# A nanobody at the loops of a cupredoxin-like protein

A phenylalanine sits on a loop of the target, an EfeO-type cupredoxin-like domain-containing protein from Geodermatophilaceae. Its aromatic ring belongs to a site built mostly from loops, along with a tyrosine, a histidine and neighboring aspartates. Here, variants of a nanobody (VHH) were compared against that site. The structures were computed, and every statement about binding is a prediction drawn from a modeled interface rather than a measurement.

Target sequence: MGTVTTAEDGVQEVTIQTPDDYVFVPDTFTVAPGRVRLTVQSTAAQATHNFRFTPGAGVEEIPEEIPLLAAGDTETIEFEVTAPGDHPFECSFHVQLGQIGVMTVRG

Starting nanobody: QLQLVESGGGLVQAGGSMRLSCAASGSVRIYLSGWHRQAPGKQRELVAAILGGRTQYDDSVKGRFTISRDNTKNTVYLQMNSLKVEDTAVYYCARELKIGDFAHVYWGQGTQVTVSS

In silico complex, binder last:
Amino acid sequence: MGTVTTAEDGVQEVTIQTPDDYVFVPDTFTVAPGRVRLTVQSTAAQATHNFRFTPGAGVEEIPEEIPLLAAGDTETIEFEVTAPGDHPFECSFHVQLGQIGVMTVRG
Amino acid sequence: QLQLVESGGGLVQAGGSMRLSCAASGSVRIYLSGWHRQAPGKQRELVAAILGGRTQYDDSVKGRFTISRDNTKNTVYLQMNSLKVEDTAVYYCARELKIGDFAHVYWGQGTQVTVSS
Repeated sequence: MGTVTTAEDGVQEVTIQTPDDYVFVPDTFTVAPGRVRLTVQSTAAQATHNFRFTPGAGVEEIPEEIPLLAAGDTETIEFEVTAPGDHPFECSFHVQLGQIGVMTVRG
Repeated sequence: QLQLVESGGGLVQAGGSMRLSCAASGSVRIYLSGWHRQAPGKQRELVAAILGGRTQYDDSVKGRFTISRDNTKNTVYLQMNSLKVEDTAVYYCARELKIGDFAHVYWGQGTQVTVSS
């Protein structure tokens, strides 16, 4: 499970990884309502991934995404969440292989 | 083993268009296909990827480049329009397979695209 820490600016920071075996590591994590800085780090040697919150599936829409994440790259998005609940996420290239997860906003 | 045949490329004037092709031989399932490029003195960068009907692009090429696939020919294409001098690079086709639980990517040999002002 990715450790969520709060930076001095009040933003919740979390890092998750994507290796070559079509998963997120971790594939679940929990934040409080507020600003989030999510970093997705590819540890893949070969696979290309991406990251998005699954459209229409979360308690509110989070449009921020990483459209392309090449092997070995790292990308960061920032967004705000306000309502408690779940936000499924996916690599939209590899969802059929089970590359999915859930961010939970605690109440 | 997967064999890739790249074609297309060459010299083109700025503002012009060009199409690259990457045909794969073999009866293996290919998941993700993409195009990368490496300009002189730069690191290789991913510019476009496709799986099924889903496409994604780097911001530097969005709106100008289109990746597409012909499943009957097991071929992926990169249509490049409104070419700029900064698009000059060697373009590499990448085709991803799943071997066991892990990705394995086959690379083309590279195709030079030169955009002159």

Residues are numbered sequentially along each chain, not by an antibody scheme. Each candidate was compared with the parent, meaning the best design up to that point.

In the starting model, the nanobody's Leu32 in CDR1 and Ala49, Leu51 and Gln56 in CDR2 gathered around that phenylalanine, target Phe93. CDR3 met another part of the site, including target Asp20, Asp21, Tyr22 and Gln46.

## 1. L32W

Placing tryptophan at CDR1 position 32 was computed to be unfavorable. The parent's leucine rested against target Thr48 and Phe93, whereas the candidate could not be placed reliably on the target. The bulky indole may have crowded that space, though there were no dependable new contacts to inspect. Leu32 stayed.

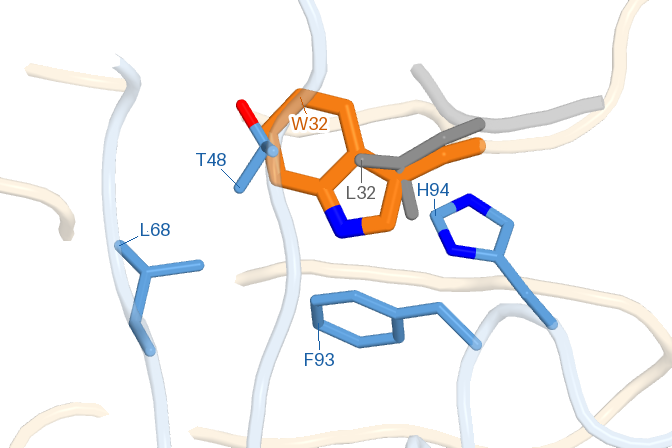
L32W, with the old side chain in gray, the new one in orange, and target Thr48, Leu68, Phe93 and His94 in blue. Dashes in these pictures mark polar contacts in a single prediction; the description keeps to bonds found in a majority of the models.

## 2. E96W

With E96W in CDR3, predicted binding was much weaker. The nanobody's Glu96 had hydrogen-bonded to target Tyr22 and His94 while also lying against the tyrosine. The candidate's binding geometry was uncertain, but tryptophan cannot accept hydrogen bonds as a carboxylate does, and it needs far more room. Either could explain the result, and the glutamate was kept.

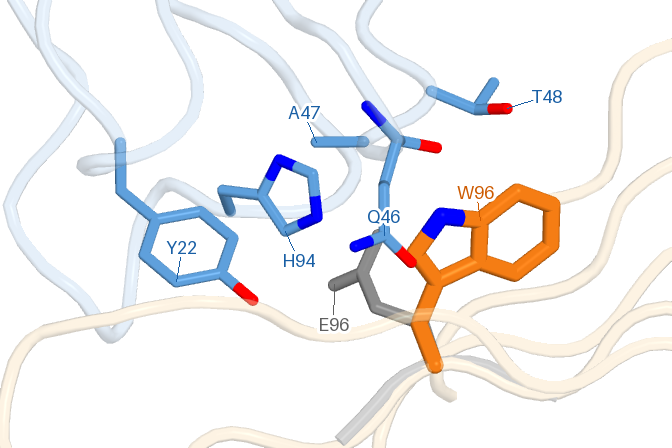
E96W laid onto the parent's pose, near target Tyr22, Thr48 and His94.

## 3. L32Q

The L32Q candidate was expected to be a weaker binder and was set aside. No trustworthy arrangement of the complex emerged. Glutamine is much closer to leucine in size than tryptophan is, which suggests that polarity also mattered: an amide is a poor substitute for hydrocarbon beside the ring of target Phe93 and the methyl group of Thr48.

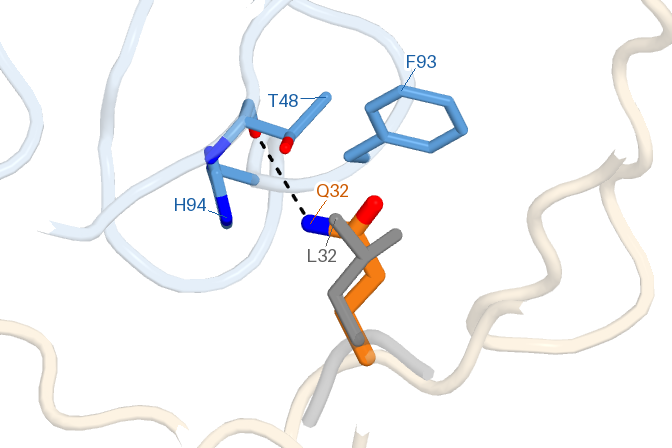
L32Q beside target Thr48, Phe93 and His94.

## 4. L97V

Shortening the nanobody's Leu97 to valine was computed to be favorable. This CDR3 residue only grazed target Tyr22, both before and after, so the contacts did not explain the gain. A beta-branched side chain may have suited the local backbone next to the nanobody's Glu96. L97V was carried forward in the new parent.

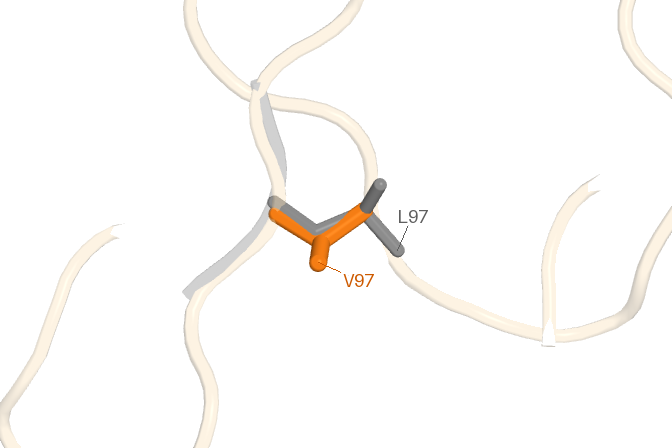
L97V, with no target residue close enough to be drawn.

## 5. K98P

Predicted binding became much weaker with K98P in CDR3. Like the lysine, the proline touched target Tyr22 and Leu97, and the nanobody's Glu96 even added a contact with target His94. The cost probably lay elsewhere, since proline removes a backbone NH and restricts the shapes a loop can adopt. Lys98 was retained.

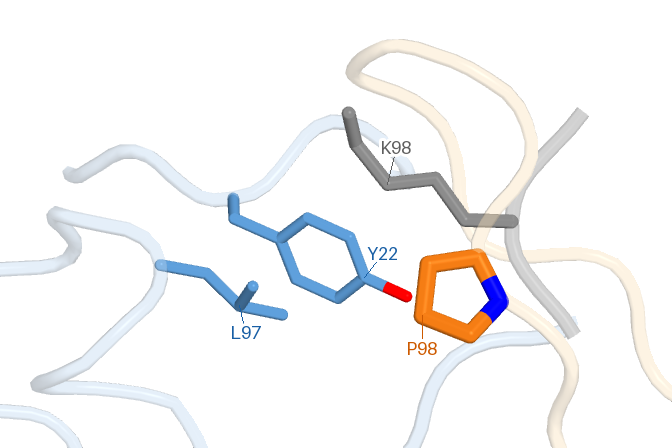
K98P next to target Tyr22 and Leu97.

## 6. Y31L and Q56H

This candidate combined Y31L in CDR1 with Q56H in CDR2 and was expected to be a much weaker binder. In the parent, Tyr31 leaned on target Leu97, while Gln56 lay across target Pro67, Leu68 and Phe93. The mutated complex was too uncertain to interpret. Either patch could have been disturbed, so neither mutation could be blamed alone, and both were dropped.

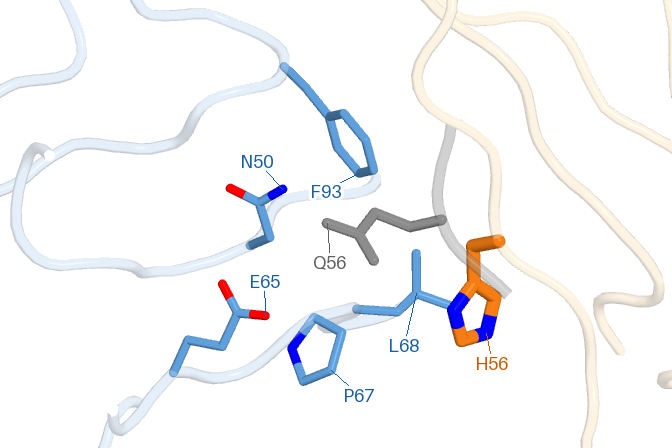
Q56H among target Asn50, Glu65, Pro67, Leu68 and Phe93.

## 7. Y31H

Histidine in place of the nanobody's Tyr31 gave weaker predicted binding. The new ring still met target Leu97, and the nanobody's Glu96 gained a hydrogen bond to the backbone of target Thr48, so the contacts offered no clear cause. Perhaps the smaller, more polar imidazole covered the leucine less well. The parent kept its tyrosine.

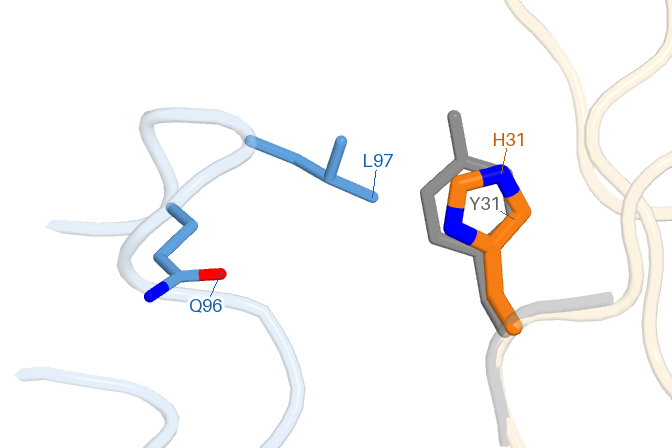
Y31H beside target Gln96 and Leu97.

## 8. L32P

The CDR1 mutation L32P was computed to be strongly unfavorable. As with the earlier substitutions here, the model could not settle on a placement. Proline plausibly gave up leucine's reach toward target Thr48 and Phe93 while also straining the backbone. Leu32 remained, having outranked a larger, a more polar and a more rigid alternative.

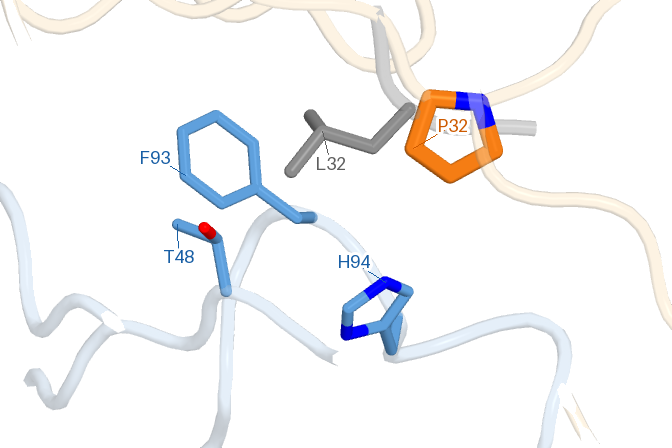
L32P laid onto the parent's pose, with target Thr48, Phe93 and His94.

## 9. D58W

Swapping CDR2's Asp58 for tryptophan made predicted binding weaker. Both side chains merely brushed target Leu68, leaving the result unexplained by contacts. One reading is that the large hydrophobic ring found little to bury itself against, in a spot where aspartate was comfortable in water. The mutation was not kept.

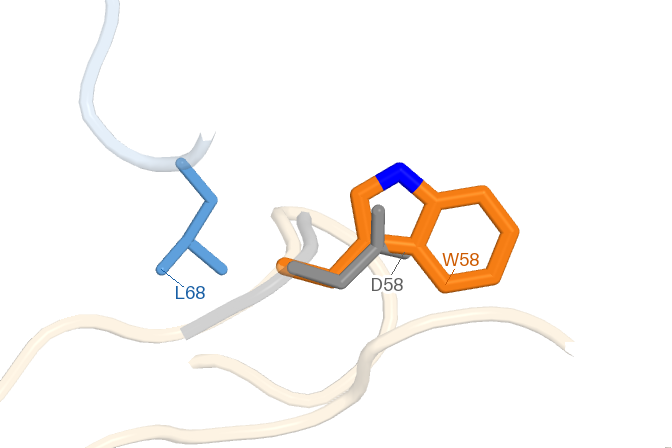
D58W near target Leu68.

## 10. R54V

With R54V in CDR2, the nanobody was expected to be a stronger binder. Arg54 had touched target Ser92 and hydrogen-bonded to its backbone. Valine gave up that bond but stayed against Ser92 and also reached target Phe93. A compact hydrophobic group beside the ring may have been worth more than a hydrogen bond from a long, flexible side chain. R54V joined L97V in the parent.

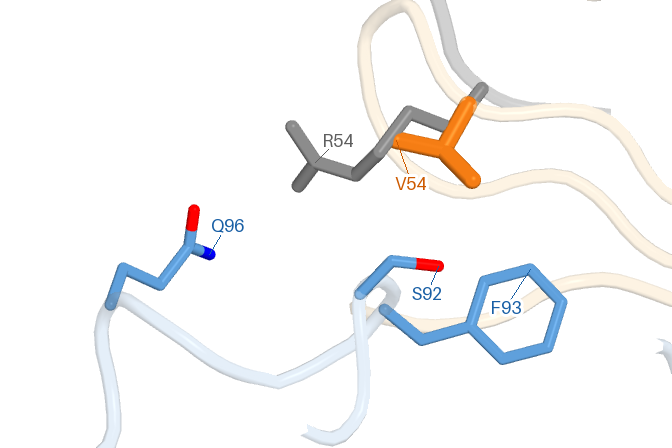
R54V with target Ser92, Phe93 and Gln96.

## 11. L51A and F102K

Together, L51A in CDR2 and F102K in CDR3 were computed to be favorable. Alanine preserved the contact with target Phe93, and lysine lay against target Asp20 and Asp21 as the phenylalanine had. Elsewhere, the nanobody's Arg29 gained a hydrogen bond to target Gln96, while its framework Leu46 lost contact with target Thr48.

A positive charge should suit those aspartates, although no salt bridge appeared, and the smaller alanine may have let the neighboring loops settle differently. The credit could not be divided between the mutations. Both were carried forward.

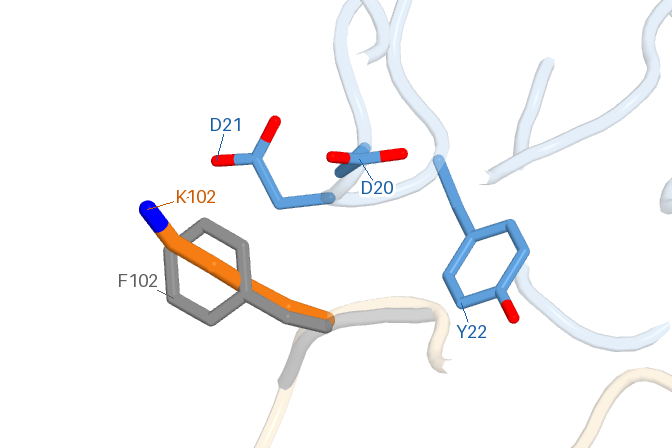
F102K beside target Asp20, Asp21 and Tyr22.

## 12. A49K

Predicted binding was far weaker after A49K in CDR2. Alanine had touched only target Phe93, whereas lysine extended to Thr48 and Leu68 as well. The nanobody's Lys102 also formed a salt bridge with target Asp21. These additions were probably outweighed by the cost of fitting a long, charged side chain into tight, largely nonpolar surroundings. Ala49 stayed.

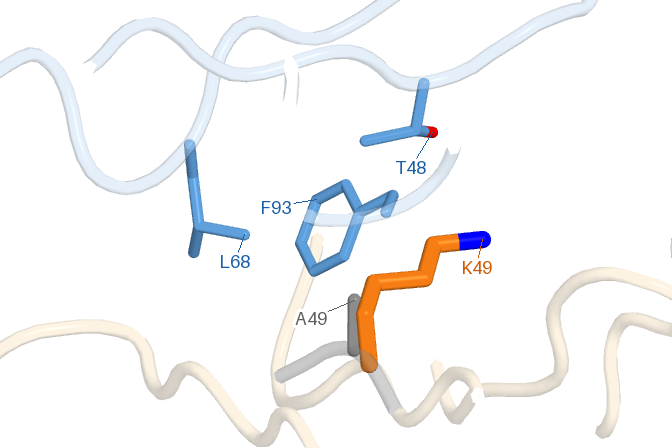
A49K among target Thr48, Leu68 and Phe93.

## 13. A51V and V105N

Pairing A51V in CDR2 with V105N in CDR3 was computed to be highly unfavorable. Val51 still met target Phe93. Asn105 kept the parent's packing and backbone hydrogen bond with target Gln46 and added a bond to that residue's backbone. However, the nanobody's Arg29 lost its bond to target Gln96, and its Val54 came away from target Ser92.

Extra bulk at position 51 may have shifted nearby residues, or asparagine may have paid too much to shed its water. The pair could not distinguish these possibilities, and neither mutation was retained.

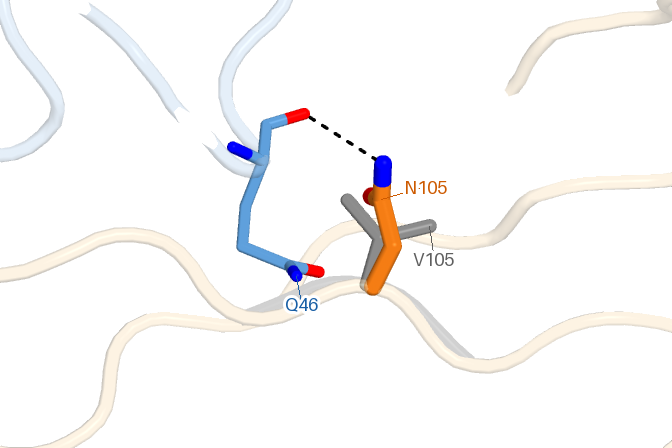
V105N next to target Gln46.

## 14. A49Y

A tyrosine at nanobody position 49 was expected to make a much weaker binder. It kept alanine's contact with target Phe93, reached Thr48 and Leu68, and hydrogen-bonded to the threonine. The nanobody's Leu46 also picked up target Thr48 and Leu69, and its His104 bonded to target Gln46.

This richer set of contacts did not account for the outcome. Since both lysine and neutral tyrosine fared badly, size was the likeliest shared problem. The parent was unchanged.

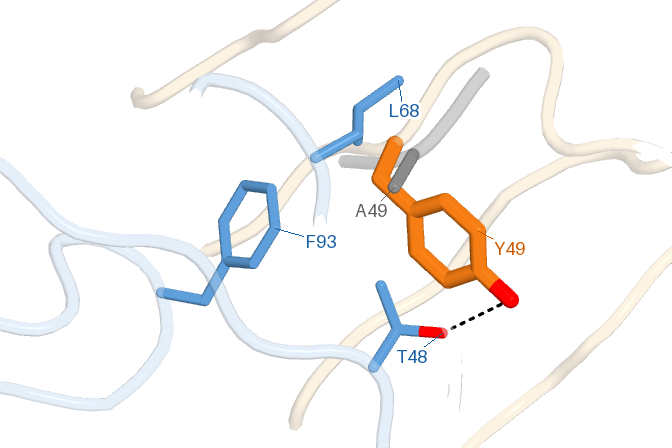
A49Y among target Thr48, Leu68 and Phe93.

## 15. A51I

On its own, A51I led to weaker predicted binding. Isoleucine touched target Phe93 as alanine had, while the nanobody's Leu46 regained target Thr48 and its His104 bonded to target Gln46. The hydrogen bond from nanobody Arg29 to target Gln96 disappeared, however. That bond had also been absent with leucine or valine at position 51, suggesting that a small residue here helped it form. Ala51 was kept.

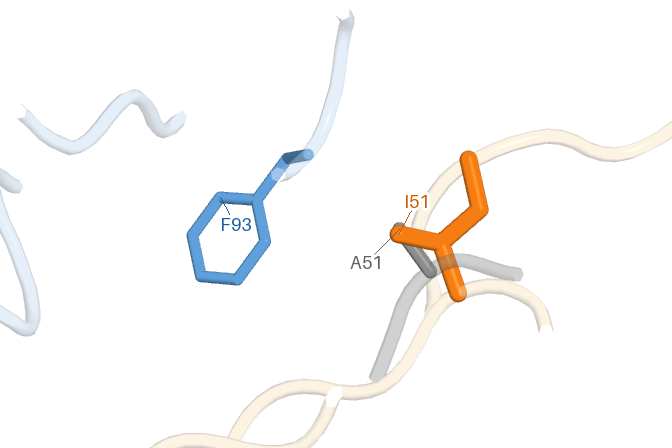
A51I beside target Phe93.

## 16. Q56Y

The CDR2 mutation Q56Y was computed to be unfavorable. Tyrosine covered the same target residues as glutamine, Pro67, Leu68 and Phe93, and the nanobody's His104 gained a hydrogen bond to target Gln46. Yet the nanobody's Arg29 parted from target Gln96, its Leu46 from target Ala70, and its Ala49 from target Phe93. Such scattered losses suggest that the larger ring nudged the whole nanobody out of position. Gln56 remained.

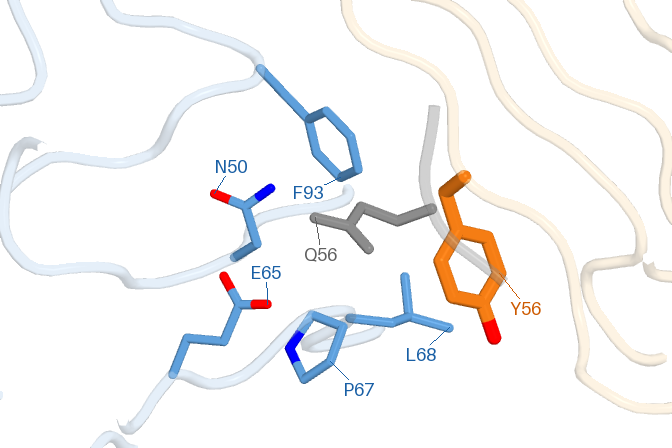
Q56Y among target Asn50, Glu65, Pro67, Leu68 and Phe93.

## The resulting design

Candidate 11 was the best overall, carrying L51A, R54V, L97V and F102K. Its predicted binding was much stronger than that of the starting nanobody, and its interface was modeled with confidence.

Final nanobody: QLQLVESGGGLVQAGGSMRLSCAASGSVRIYLSGWHRQAPGKQRELVAAIAGGVTQYDDSVKGRFTISRDNTKNTVYLQMNSLKVEDTAVYYCAREVKIGDKAHVYWGQGTQVTVSS

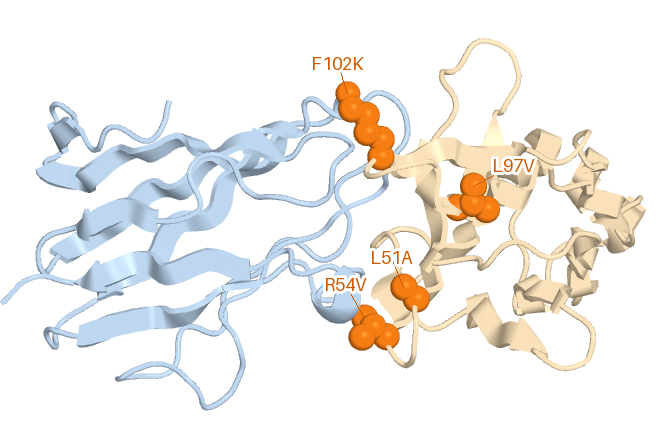
The whole final complex, with the target in pale blue, the nanobody in pale orange, and the side chains that differ from the start as orange spheres.

## What this target wants from a binder

Around target Phe93, the predictions favored modestly sized nonpolar side chains on the nanobody: leucine at 32, alanine at 49 and 51, and valine at 54. Glutamine was preferred to tyrosine at 56, against target Pro67 and Leu68. At the target's helical patch, the best model placed Tyr31 on target Leu97 and had Arg29 hydrogen-bonding to target Gln96.

In CDR3, the predictions favored glutamate at 96, bonded to target Tyr22, His94 and the backbone of Thr48, followed by valine at 97 and lysine at 98. Lys102 was a plausible match for target Asp20 and Asp21, though it was never tested alone. The backbones of the nanobody's Ala103 and Val105 supplied hydrogen bonds to target Asp20 and Gln46, respectively.

The predictions argued against bulk at nanobody positions 49 and 51, proline at 32 or 98, a polar amide at 32, and tryptophan at 32, 58 or 96. Added contacts often accompanied weaker predicted binding, so the models appeared to favor side chains that fitted the available space without displacing their neighbors.